# An antibody Fv against IscX, mutant by mutant

An arginine projected from a helix of the Actinomycetes Fe-S assembly protein IscX, and loops from both chains of an antibody Fv gathered around it. Acidic, polar and hydrophobic side chains lay nearby.

Target sequence: MRWTDIQQIAARLAAKHPDRAPLSVEFPEVRDLVIGLEGFSDDPARYNVRILESIQLAWSDRRNGSDASNGSGGKD

Starting Fv: VH: QVQLQQWGAGLLKPSETLSLTCAVYGGSFTGYYWSWIRQPPGKGLEWIGEIRQRGITTYNPSLKSRVTMSVDTSKNQFSLKVSSVTAADTAVYFCARTDIFTPAPDVWGKGTTVTVSS VL: QSVLTQPPSASGTPGQRVSISCSGSSSNIEGKDVWWYQQLPGTAPKLLIFDNDERPSGVPDRFSGSKSGTSASLAISGLRSEDEADYYCAASGYSLFIVVFGTGTKVTVL

A model of the two together, with the target as the first chain:
């Protein structure tokens, strides 16, 4: 799993950290949480702020859309 | 192949609002970001801005006070508005696709000529 | 905002090699990727080179890019009449959310 696998990363973060509020997680912590995922196999330094923003937002979308209480589907 | 089709009013008077729309065909709308670039007659390219996930925008600082971009995911469309136009806003306006990792356009629309009369 | 400076024009005869420079007014190119665009007369720009030296599918290998320090270069080998166009470099500005285009170079085939 590499930095560019945004949706896969977001799914893993949502599953591992169901009680976190993704939009309140600062980018340095977003980076560290991704590097700490099981199956992460990219260069830990090969990120940028565009990719971290994308991961944070996709993670937020899955948390909001992953529970039947919302009645909404997944996000694209 | 992905294609960008753009439209909008081509003739404006000073102080009016320029409004352009771009539709995406033959490719994914999700997973990409969307930008606008303009080119005054006989001049170079000027980046206007980019709209990203959830409608988050970044604009050229020199235009930021007058520019608004929006996205309509249900129609695979994105739009540009430029308020308070002057003759300096006369240009060909291009919509473009950008990716998540870098802001540089990789697919361009054909352009819309906008003329601001005196 | 950085400025990417290109020569205003370049020319060559068919079969020759033409090179176009792209340099920052500051060190903004160093450590950042550069893109090149071809704009044929009356048309939209087309991506020609990405990530300094990579060609999209369908771009001939006679187009090549390079970068060294604060400067990038586009080379056109085996110049053809259909290469007569305007060429623009681009790079990120002071952040990865900002794009800066070069001043543009008109290539004339003699």
């Amino acid at each position: 799993m590499r930095w560019t696998d945004i949706q896969q990363i977001a799914a893993r973060l949502a599953a591992k950290h169901p009680d976190r509020a993704p939009l309140s997680v600062e980018f340095p912590e977003v980076r560290d949480l991704v590097i700490g995922l099981e199956g992460f196999s990219d260069d830990p330094a090969r990120y940028n702020v565009r990719i971290l923003e994308s991961i944070q937002l996709a993670w937020s979308d899955r948390r909001n859309g992953s529970d039947a209480s919302n009645g909404s589907g997944g996000k694209d | 192949q992905v294609q960008l089709q753009q439209w909008g009013a081509g003739l404006l008077k000073p102080s009016e609002t320029l409004s352009l729309t771009c539709a995406v065909y033959g490719g994914s709308f999700t997973g990409y970001y969307w930008s606008w670039i303009r080119q005054p007659p006989g001049k170079g390219l000027e980046w206007i801005g980019e709209i990203r996930q959830r409608g988050i925008t970044t604009y050229n600082p020199s235009l930021k006070s007058r520019v608004t971009m929006s996205v309509d995911t249900s129609k695979n469309q994105f739009s540009l508005k430029v308020s308070s136009v002057t003759a300096a806003d006369t240009a060909v306006y291009f919509c473009a696709r950008t990716d998540i990792f870098t802001p540089a356009p990789d697919v361009w629309g054909k352009g819309t000529t906008v003329t601001v009369s005196s | 905002q950085s400025v990417l400076t290109q020569p205003p024009s370049a020319s060559g005869t068919p079969g020759q090699r033409v090179s176009i420079s792209c340099s920052g007014s500051s060190s903004n190119i160093e450590g950042k990727d550069v893109w090149w665009y071809q704009q044929l007369p009356g048309t939209a720009p087309k991506l020609l080179i990405f990530d300094n030296d990579e060609r999209p599918s369908g771009v001939p290998d006679r187009f090549s890019g390079s970068k060294s320090g604060t400067s990038a270069s586009l080379a056109i080998s085996g110049l053809r009449s259909e290469d007569e166009a305007d060429y623009y470099c681009a790079a990120s500005g002071y952040s990865l959310f900002i794009v800066v285009f070069g001043t543009g170079t008109k290539v004339t085939v003699l």

Every structure here, like every gain, loss or unchanged result, was estimated by computation and not measured. Numbering runs sequentially along each chain, and antibody residues are labelled heavy or light.

At the outset, target Arg50 paired with heavy Glu50, while target Glu53 and Asp61 paired with heavy Arg52 and Arg54. Each mutant was made from, and compared with, the baseline, meaning the best design up to that point.

## Mutant 1

The light chain received glycine in place of Leu96 and isoleucine in place of Phe97, both in CDR-L3. The leucine had rested against target Asn48 and Arg50, and the phenylalanine against target Val49, Arg50 and Glu53. The pair was predicted to be tolerated, with no clear change, and the baseline stayed. Glycine only grazed target Arg50 and isoleucine reached just Val49, but new packing by heavy Tyr33 and Arg54 may have compensated.

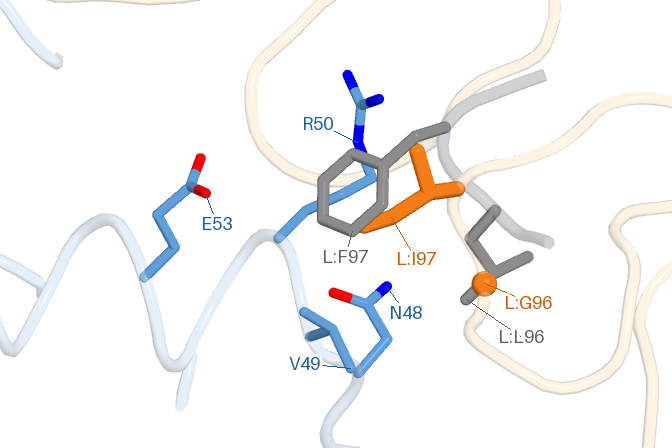
Light Leu96 to glycine and Phe97 to isoleucine, with old side chains gray, new ones orange, and target Asn48, Val49, Arg50 and Glu53 blue. The close-ups each come from a single predicted structure, whose polar contacts are dashed; some don't hold up in repeat predictions, and the text doesn't count them.

## Mutant 2

Serine in place of heavy Thr30 accompanied histidine in place of heavy Phe101. The CDR-H1 threonine had no lasting contact, whereas the CDR-H3 phenylalanine lay against target Ile51 and made a backbone hydrogen bond to Asn48. This mutant was a poorer predicted binder and could not be placed reliably on IscX. Polar histidine may have suited the isoleucine less well, although neither mutation was tested alone.

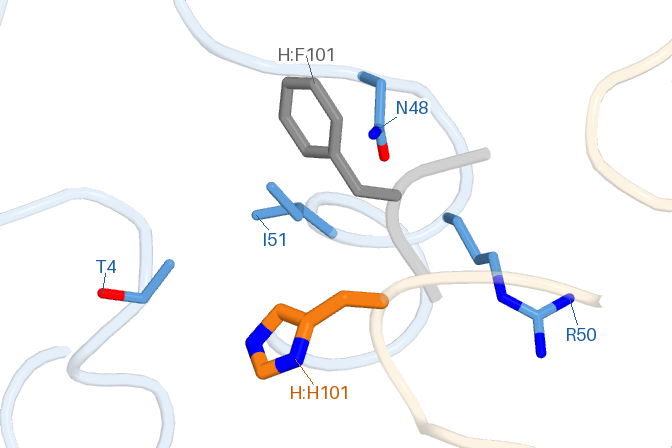
Heavy Phe101 to histidine, near target Thr4, Asn48, Arg50 and Ile51.

## Mutant 3

CDR-H2 carried lysine in place of heavy Arg54, which had formed a hydrogen bond with target Ser60 and a salt bridge with Asp61. Predicted binding was essentially unchanged, and arginine was retained. Lysine lay along target Leu57 and preserved the salt bridge, suggesting that positive charge mattered more than the bond to serine.

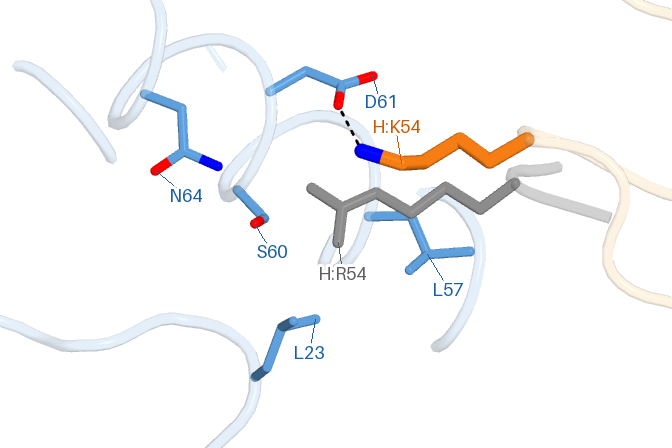
Heavy Arg54 to lysine, near target Leu57, Ser60 and Asp61.

## Mutant 4

Tryptophan in place of heavy Gln53 was combined with methionine in place of light Phe97. The CDR-H2 glutamine had touched target Leu57, and the phenylalanine had covered target Val49, Arg50 and Glu53. The modelled interaction became much weaker, with no dependable arrangement of the complex. Crowding by tryptophan, loss of the flat phenyl ring, or both could have been responsible.

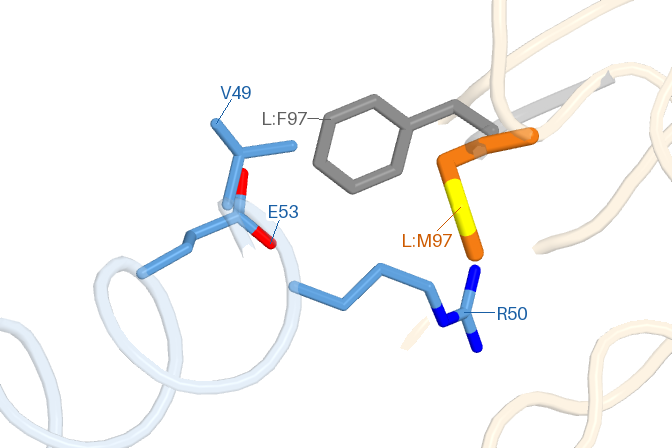
Light Phe97 to methionine, overlaid on the baseline complex near target Val49, Arg50 and Glu53.

## Mutant 5

The heavy chain took asparagine in place of Arg52 and alanine in place of Pro103. The CDR-H2 arginine had paired with target Glu53 while lying near the like charge of target Arg50, which the CDR-H3 proline touched. Together the mutations were predicted to be severely damaging, and the binding geometry became uncertain. Any relief of repulsion was apparently outweighed by losing the salt bridge, the rigid proline, or both.

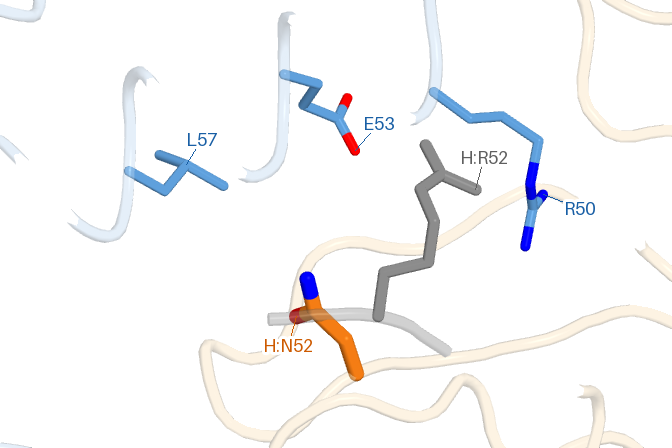
Heavy Arg52 to asparagine, overlaid on the baseline complex near target Arg50, Glu53 and Leu57.

## Mutant 6

Asparagine in place of heavy Arg52 was next paired with leucine in place of heavy Arg54. These arginines had formed salt bridges to target Glu53 and Asp61, respectively. The mutant was predicted to bind far worse, and no trustworthy complex emerged. Neutral side chains probably left this acidic stretch of the target without charge partners.

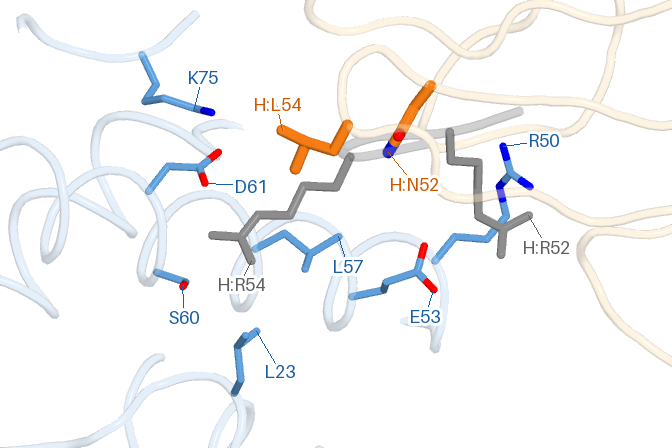
Heavy Arg52 to asparagine and Arg54 to leucine, overlaid on the baseline complex near target Glu53, Leu57 and Asp61.

## Mutant 7

This mutant had glutamine in place of heavy Glu50 and arginine in place of heavy Ile56, both in CDR-H2. The glutamate had paired with target Arg50, and the isoleucine had leaned on target Leu57. It was a much poorer predicted binder whose position remained unresolved. Glutamine cannot form a salt bridge, a plausible cause, but the long, charged arginine may also have interfered.

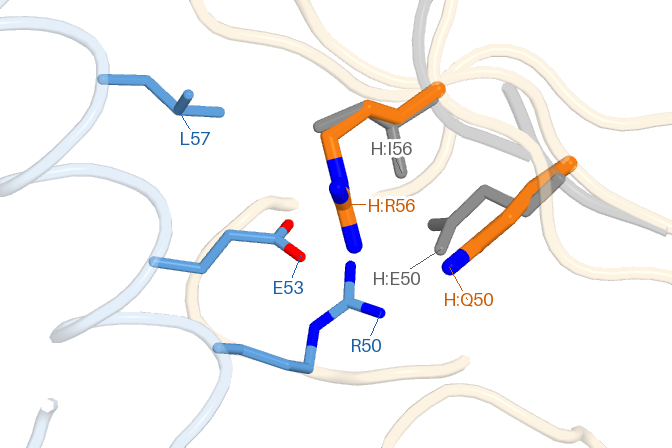
Heavy Glu50 to glutamine and Ile56 to arginine, overlaid on the baseline complex near target Arg50, Glu53 and Leu57.

## Mutant 8

Glycine in place of light Leu96 was now tested alone. The leucine had contacted target Asn48 and Arg50, with a backbone hydrogen bond to the latter. The mutation was predicted to be advantageous and entered the baseline.

Glycine merely brushed target Val49. Elsewhere, heavy Tyr33 settled against target Arg50, heavy Ile100 lost its backbone bond to that residue, and heavy Arg54 moved its hydrogen bond from target Ser60 to the Leu57 backbone. Removing the side chain may have let the Fv seat differently. By comparison, isoleucine at light position 97 appeared to have cancelled this benefit in mutant 1.

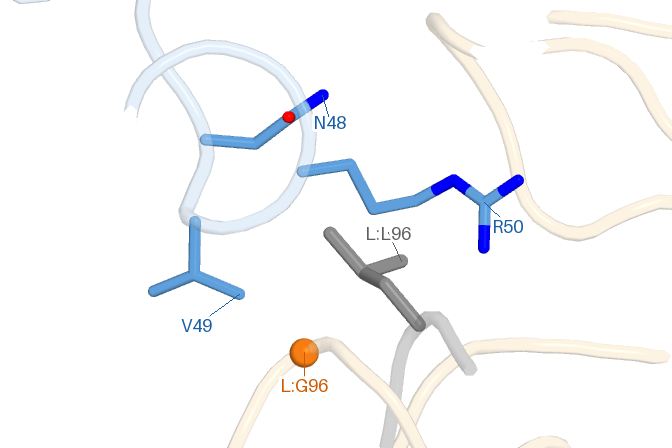
Light Leu96 to glycine, near target Asn48, Val49 and Arg50.

## Mutant 9

Asparagine in place of heavy Arg52 came with tryptophan in place of heavy Asp99. The arginine had bridged to target Glu53, and the CDR-H3 aspartate had made a backbone hydrogen bond to target Arg50. The modelled interaction weakened sharply, leaving no reliable contacts to inspect. Either the lost charge pair or a loop distorted by tryptophan could have accounted for this.

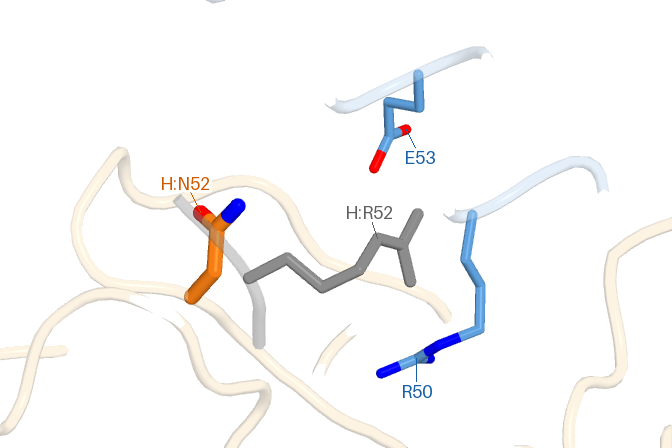
Heavy Arg52 to asparagine, overlaid on the baseline complex near target Arg50 and Glu53.

## Mutant 10

The sole mutation was tyrosine in place of heavy Asp99, whose contact with target Arg50 had been a backbone hydrogen bond. It was predicted to be highly damaging, and the Fv had no well-defined placement. That contact alone did not explain the result. The small, acidic side chain may have helped to shape CDR-H3.

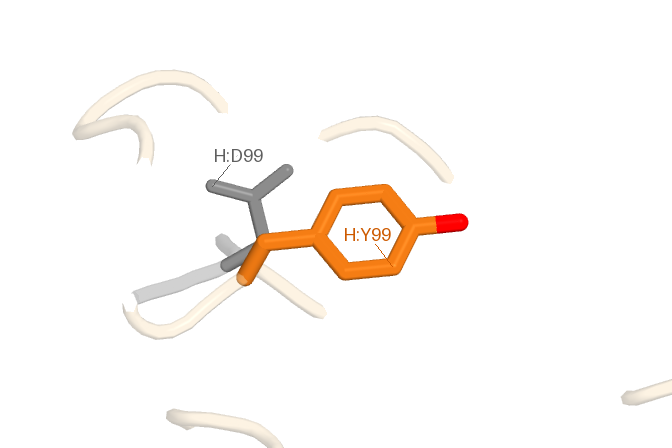
Heavy Asp99 to tyrosine, with no target residue near enough to be drawn.

## Mutant 11

CDR-H3 received glutamate in place of heavy Pro103 and leucine in place of heavy Pro105. The first proline had rested on target Arg50, while the second had no persistent contact. The modelled interaction became stronger, and both mutations were carried forward.

Glutamate lay against target Asn48 and Arg50 and formed a salt bridge with the arginine, while leucine made no regular contact. Backbone hydrogen bonds shifted too: heavy Asp99 and Thr102 released target Arg50, light Phe97 engaged it, and heavy Ile100 bonded to target Asn48. The added charge pair was a likely contributor, though replacing either proline could also have relaxed the loop.

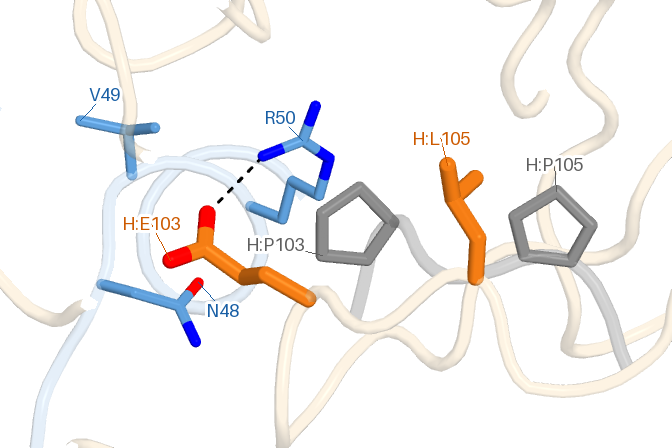
Heavy Pro103 to glutamate and Pro105 to leucine, with target Asn48, Val49 and Arg50.

## Mutant 12

Glutamate was put in place of heavy Arg54, which had lain against target Leu57, bonded to its backbone and paired with target Asp61. The result was a far poorer predicted binder with no convincing bound structure. Repulsion from the aspartate was the likely reason, consistent with the earlier tolerance of lysine.

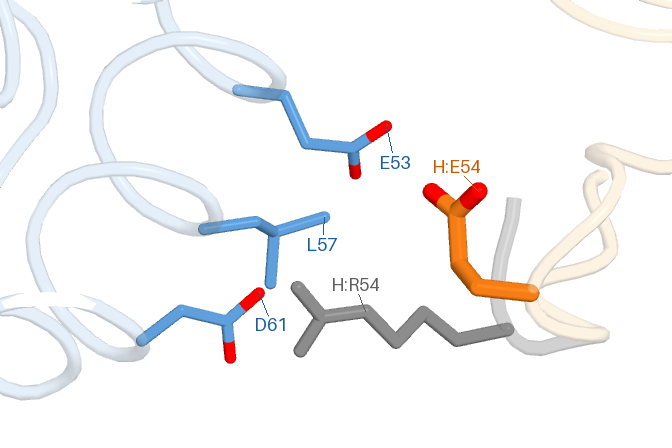
Heavy Arg54 to glutamate, overlaid on the baseline complex near target Glu53, Leu57 and Asp61.

## Mutant 13

Aspartate in place of heavy Glu50 and lysine in place of heavy Arg52 altered the salt-bridge partners of target Arg50 and Glu53. This Fv was predicted to bind much worse, and its orientation was uncertain. Both charges had been conserved, so geometry probably mattered at one or both positions: aspartate is shorter than glutamate, and lysine lacks arginine's flat array of hydrogen-bond donors.

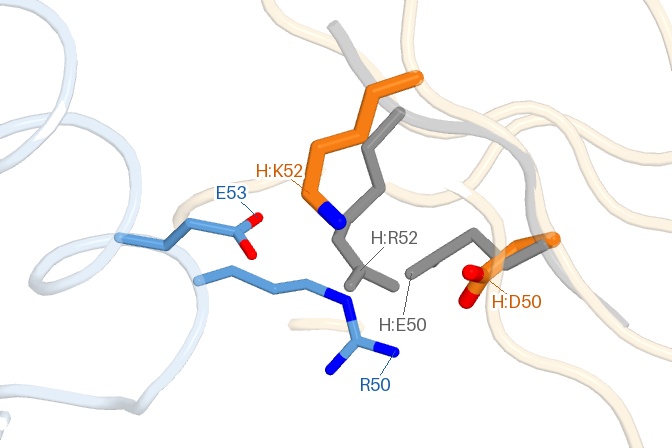
Heavy Glu50 to aspartate and Arg52 to lysine, overlaid on the baseline complex near target Arg50 and Glu53.

## Mutant 14

Leucine stood in place of heavy Arg52, the partner of target Glu53. This single mutation was predicted to be strongly damaging. Leucine nestled against target Phe27, Val49 and Glu53, and heavy Tyr33 gained hydrogen bonds. However, the salt bridge to target Glu53 vanished, as did the one between heavy Arg54 and target Asp61 and a hydrogen bond between heavy Gln53 and target Ser54. The arginine thus seemed to position CDR-H2 as a whole, which fitted the results for mutants carrying asparagine or lysine there.

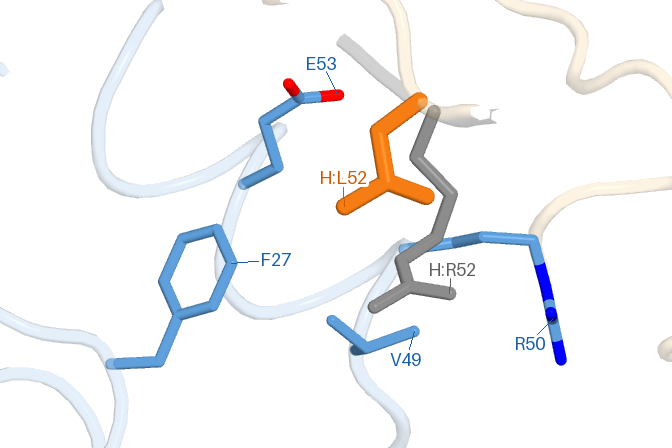
Heavy Arg52 to leucine, with the baseline Fv overlaid on the mutant complex near target Phe27, Val49, Arg50 and Glu53.

## Mutant 15

Proline in place of heavy Glu103 was combined with tyrosine in place of light Phe97. The glutamate had bridged to target Arg50, and the phenylalanine had spanned target Phe27, Val49, Arg50 and Glu53. The mutant was predicted to bind worse. Proline kept the packing without the salt bridge, while tyrosine gained a hydrogen bond to target Glu53 but lost touch with Phe27. Either loss could have outweighed the new bond.

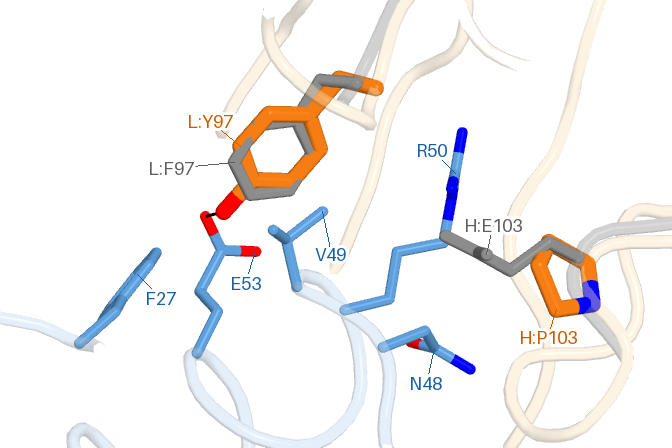
Heavy Glu103 to proline and light Phe97 to tyrosine, near target Phe27, Asn48, Arg50 and Glu53.

## Mutant 16

Asparagine in place of heavy Thr102 accompanied isoleucine in place of light Phe97. The CDR-H3 threonine had no stable contact in this baseline, whereas the ring touched target Phe27, Val49, Arg50 and Glu53. A much weaker modelled interaction followed. Asparagine likewise made no lasting contact, and isoleucine no longer reached target Phe27 or Glu53. Reduced packing agreed with the comparison of mutants 1 and 8, although asparagine might also have disturbed its loop.

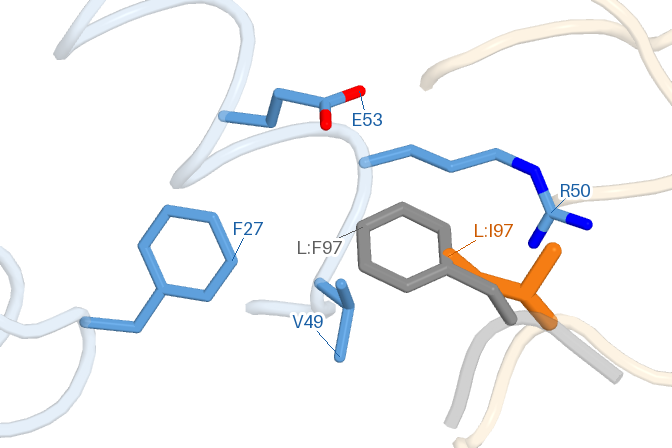
Light Phe97 to isoleucine, near target Phe27, Val49, Arg50 and Glu53.

## Mutant 17

The first CDR of each chain changed, with histidine in place of heavy Tyr33 and arginine in place of light Asp33. The tyrosine had touched target Arg50 and hydrogen-bonded to Ser54, while the aspartate had no consistent target partner. The mutant was a better predicted binder and became the baseline.

Histidine stayed against target Arg50, now joined by heavy Thr98, but gave up the bond to serine. The new arginine hydrogen-bonded to the backbone of target Ala45 and Tyr47. Its reach into this loop may have helped, but the two mutations were not assessed separately.

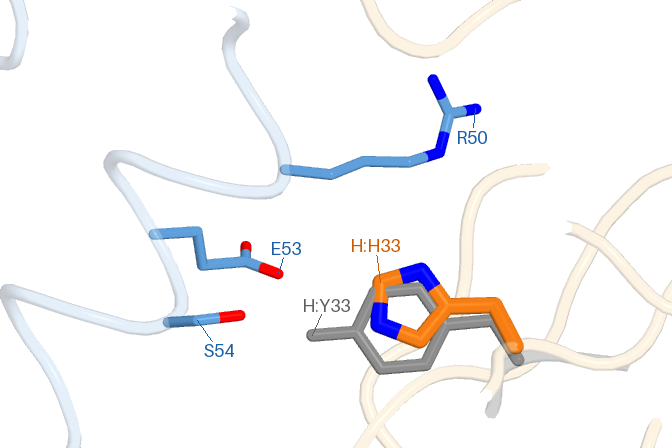
Heavy Tyr33 to histidine, near target Arg50, Glu53 and Ser54.

## Mutant 18

Aspartate was introduced in place of both light Glu54 and light Phe97. The CDR-L2 glutamate had no sustained contact, while the phenylalanine covered target Phe27, Val49, Arg50 and Glu53. The pair was predicted to be very damaging, and no credible complex was obtained. A short carboxylate at light position 97 probably sacrificed hydrophobic packing and repelled target Glu53, though the other mutation could have contributed.

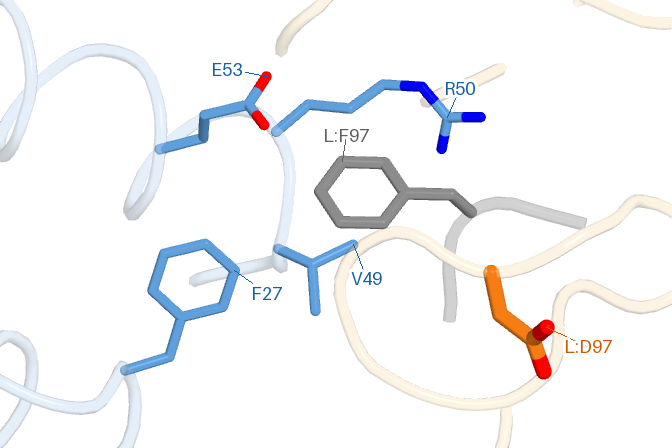
Light Phe97 to aspartate, overlaid on the baseline complex near target Phe27, Val49, Arg50 and Glu53.

## The resulting Fv and the preferences of IscX

Mutant 17 was the best design and a far better predicted binder than the starting Fv. It carried heavy His33, Glu103 and Leu105, together with light Arg33 and Gly96.

Final Fv: VH: QVQLQQWGAGLLKPSETLSLTCAVYGGSFTGYHWSWIRQPPGKGLEWIGEIRQRGITTYNPSLKSRVTMSVDTSKNQFSLKVSSVTAADTAVYFCARTDIFTEALDVWGKGTTVTVSS VL: QSVLTQPPSASGTPGQRVSISCSGSSSNIEGKRVWWYQQLPGTAPKLLIFDNDERPSGVPDRFSGSKSGTSASLAISGLRSEDEADYYCAASGYSGFIVVFGTGTKVTVL

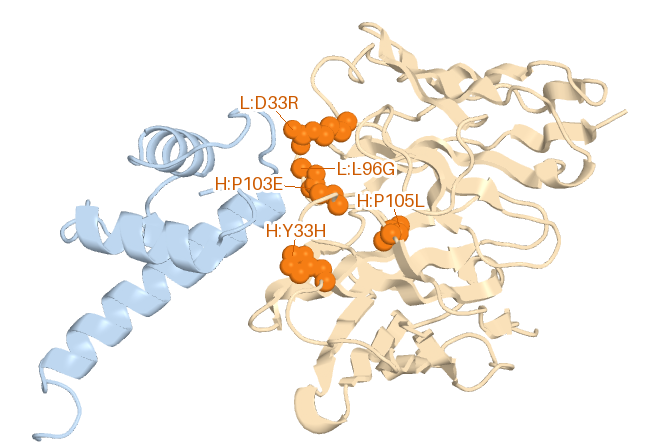
The final complex, with IscX pale blue, the Fv pale orange, and side chains that differ from the start shown as orange spheres.

The predictions favored surrounding target Arg50 with glutamates at heavy positions 50 and 103, and meeting the target's acids with positive charge: arginine at heavy 52 for Glu53, and arginine or lysine at heavy 54 for Asp61. Phenylalanines suited the hydrophobic patches, with light Phe97 against target Phe27 and Val49, and heavy Phe101 against target Thr4, Ile6 and Ile51. Glycine was preferred to leucine at light 96. At the target's loop, light Arg33, favored jointly with heavy His33, bonded to the backbone, while light Asp51 paired with target Arg46.

The predictions argued most directly against leucine at heavy 52, glutamate at heavy 54 and tyrosine at heavy 99. Paired mutations also cautioned against neutralizing or shortening heavy Glu50 and against replacing either phenylalanine. Overall, they favored complementary charges with enough reach to meet their partners, flanked by nonpolar aromatic rings.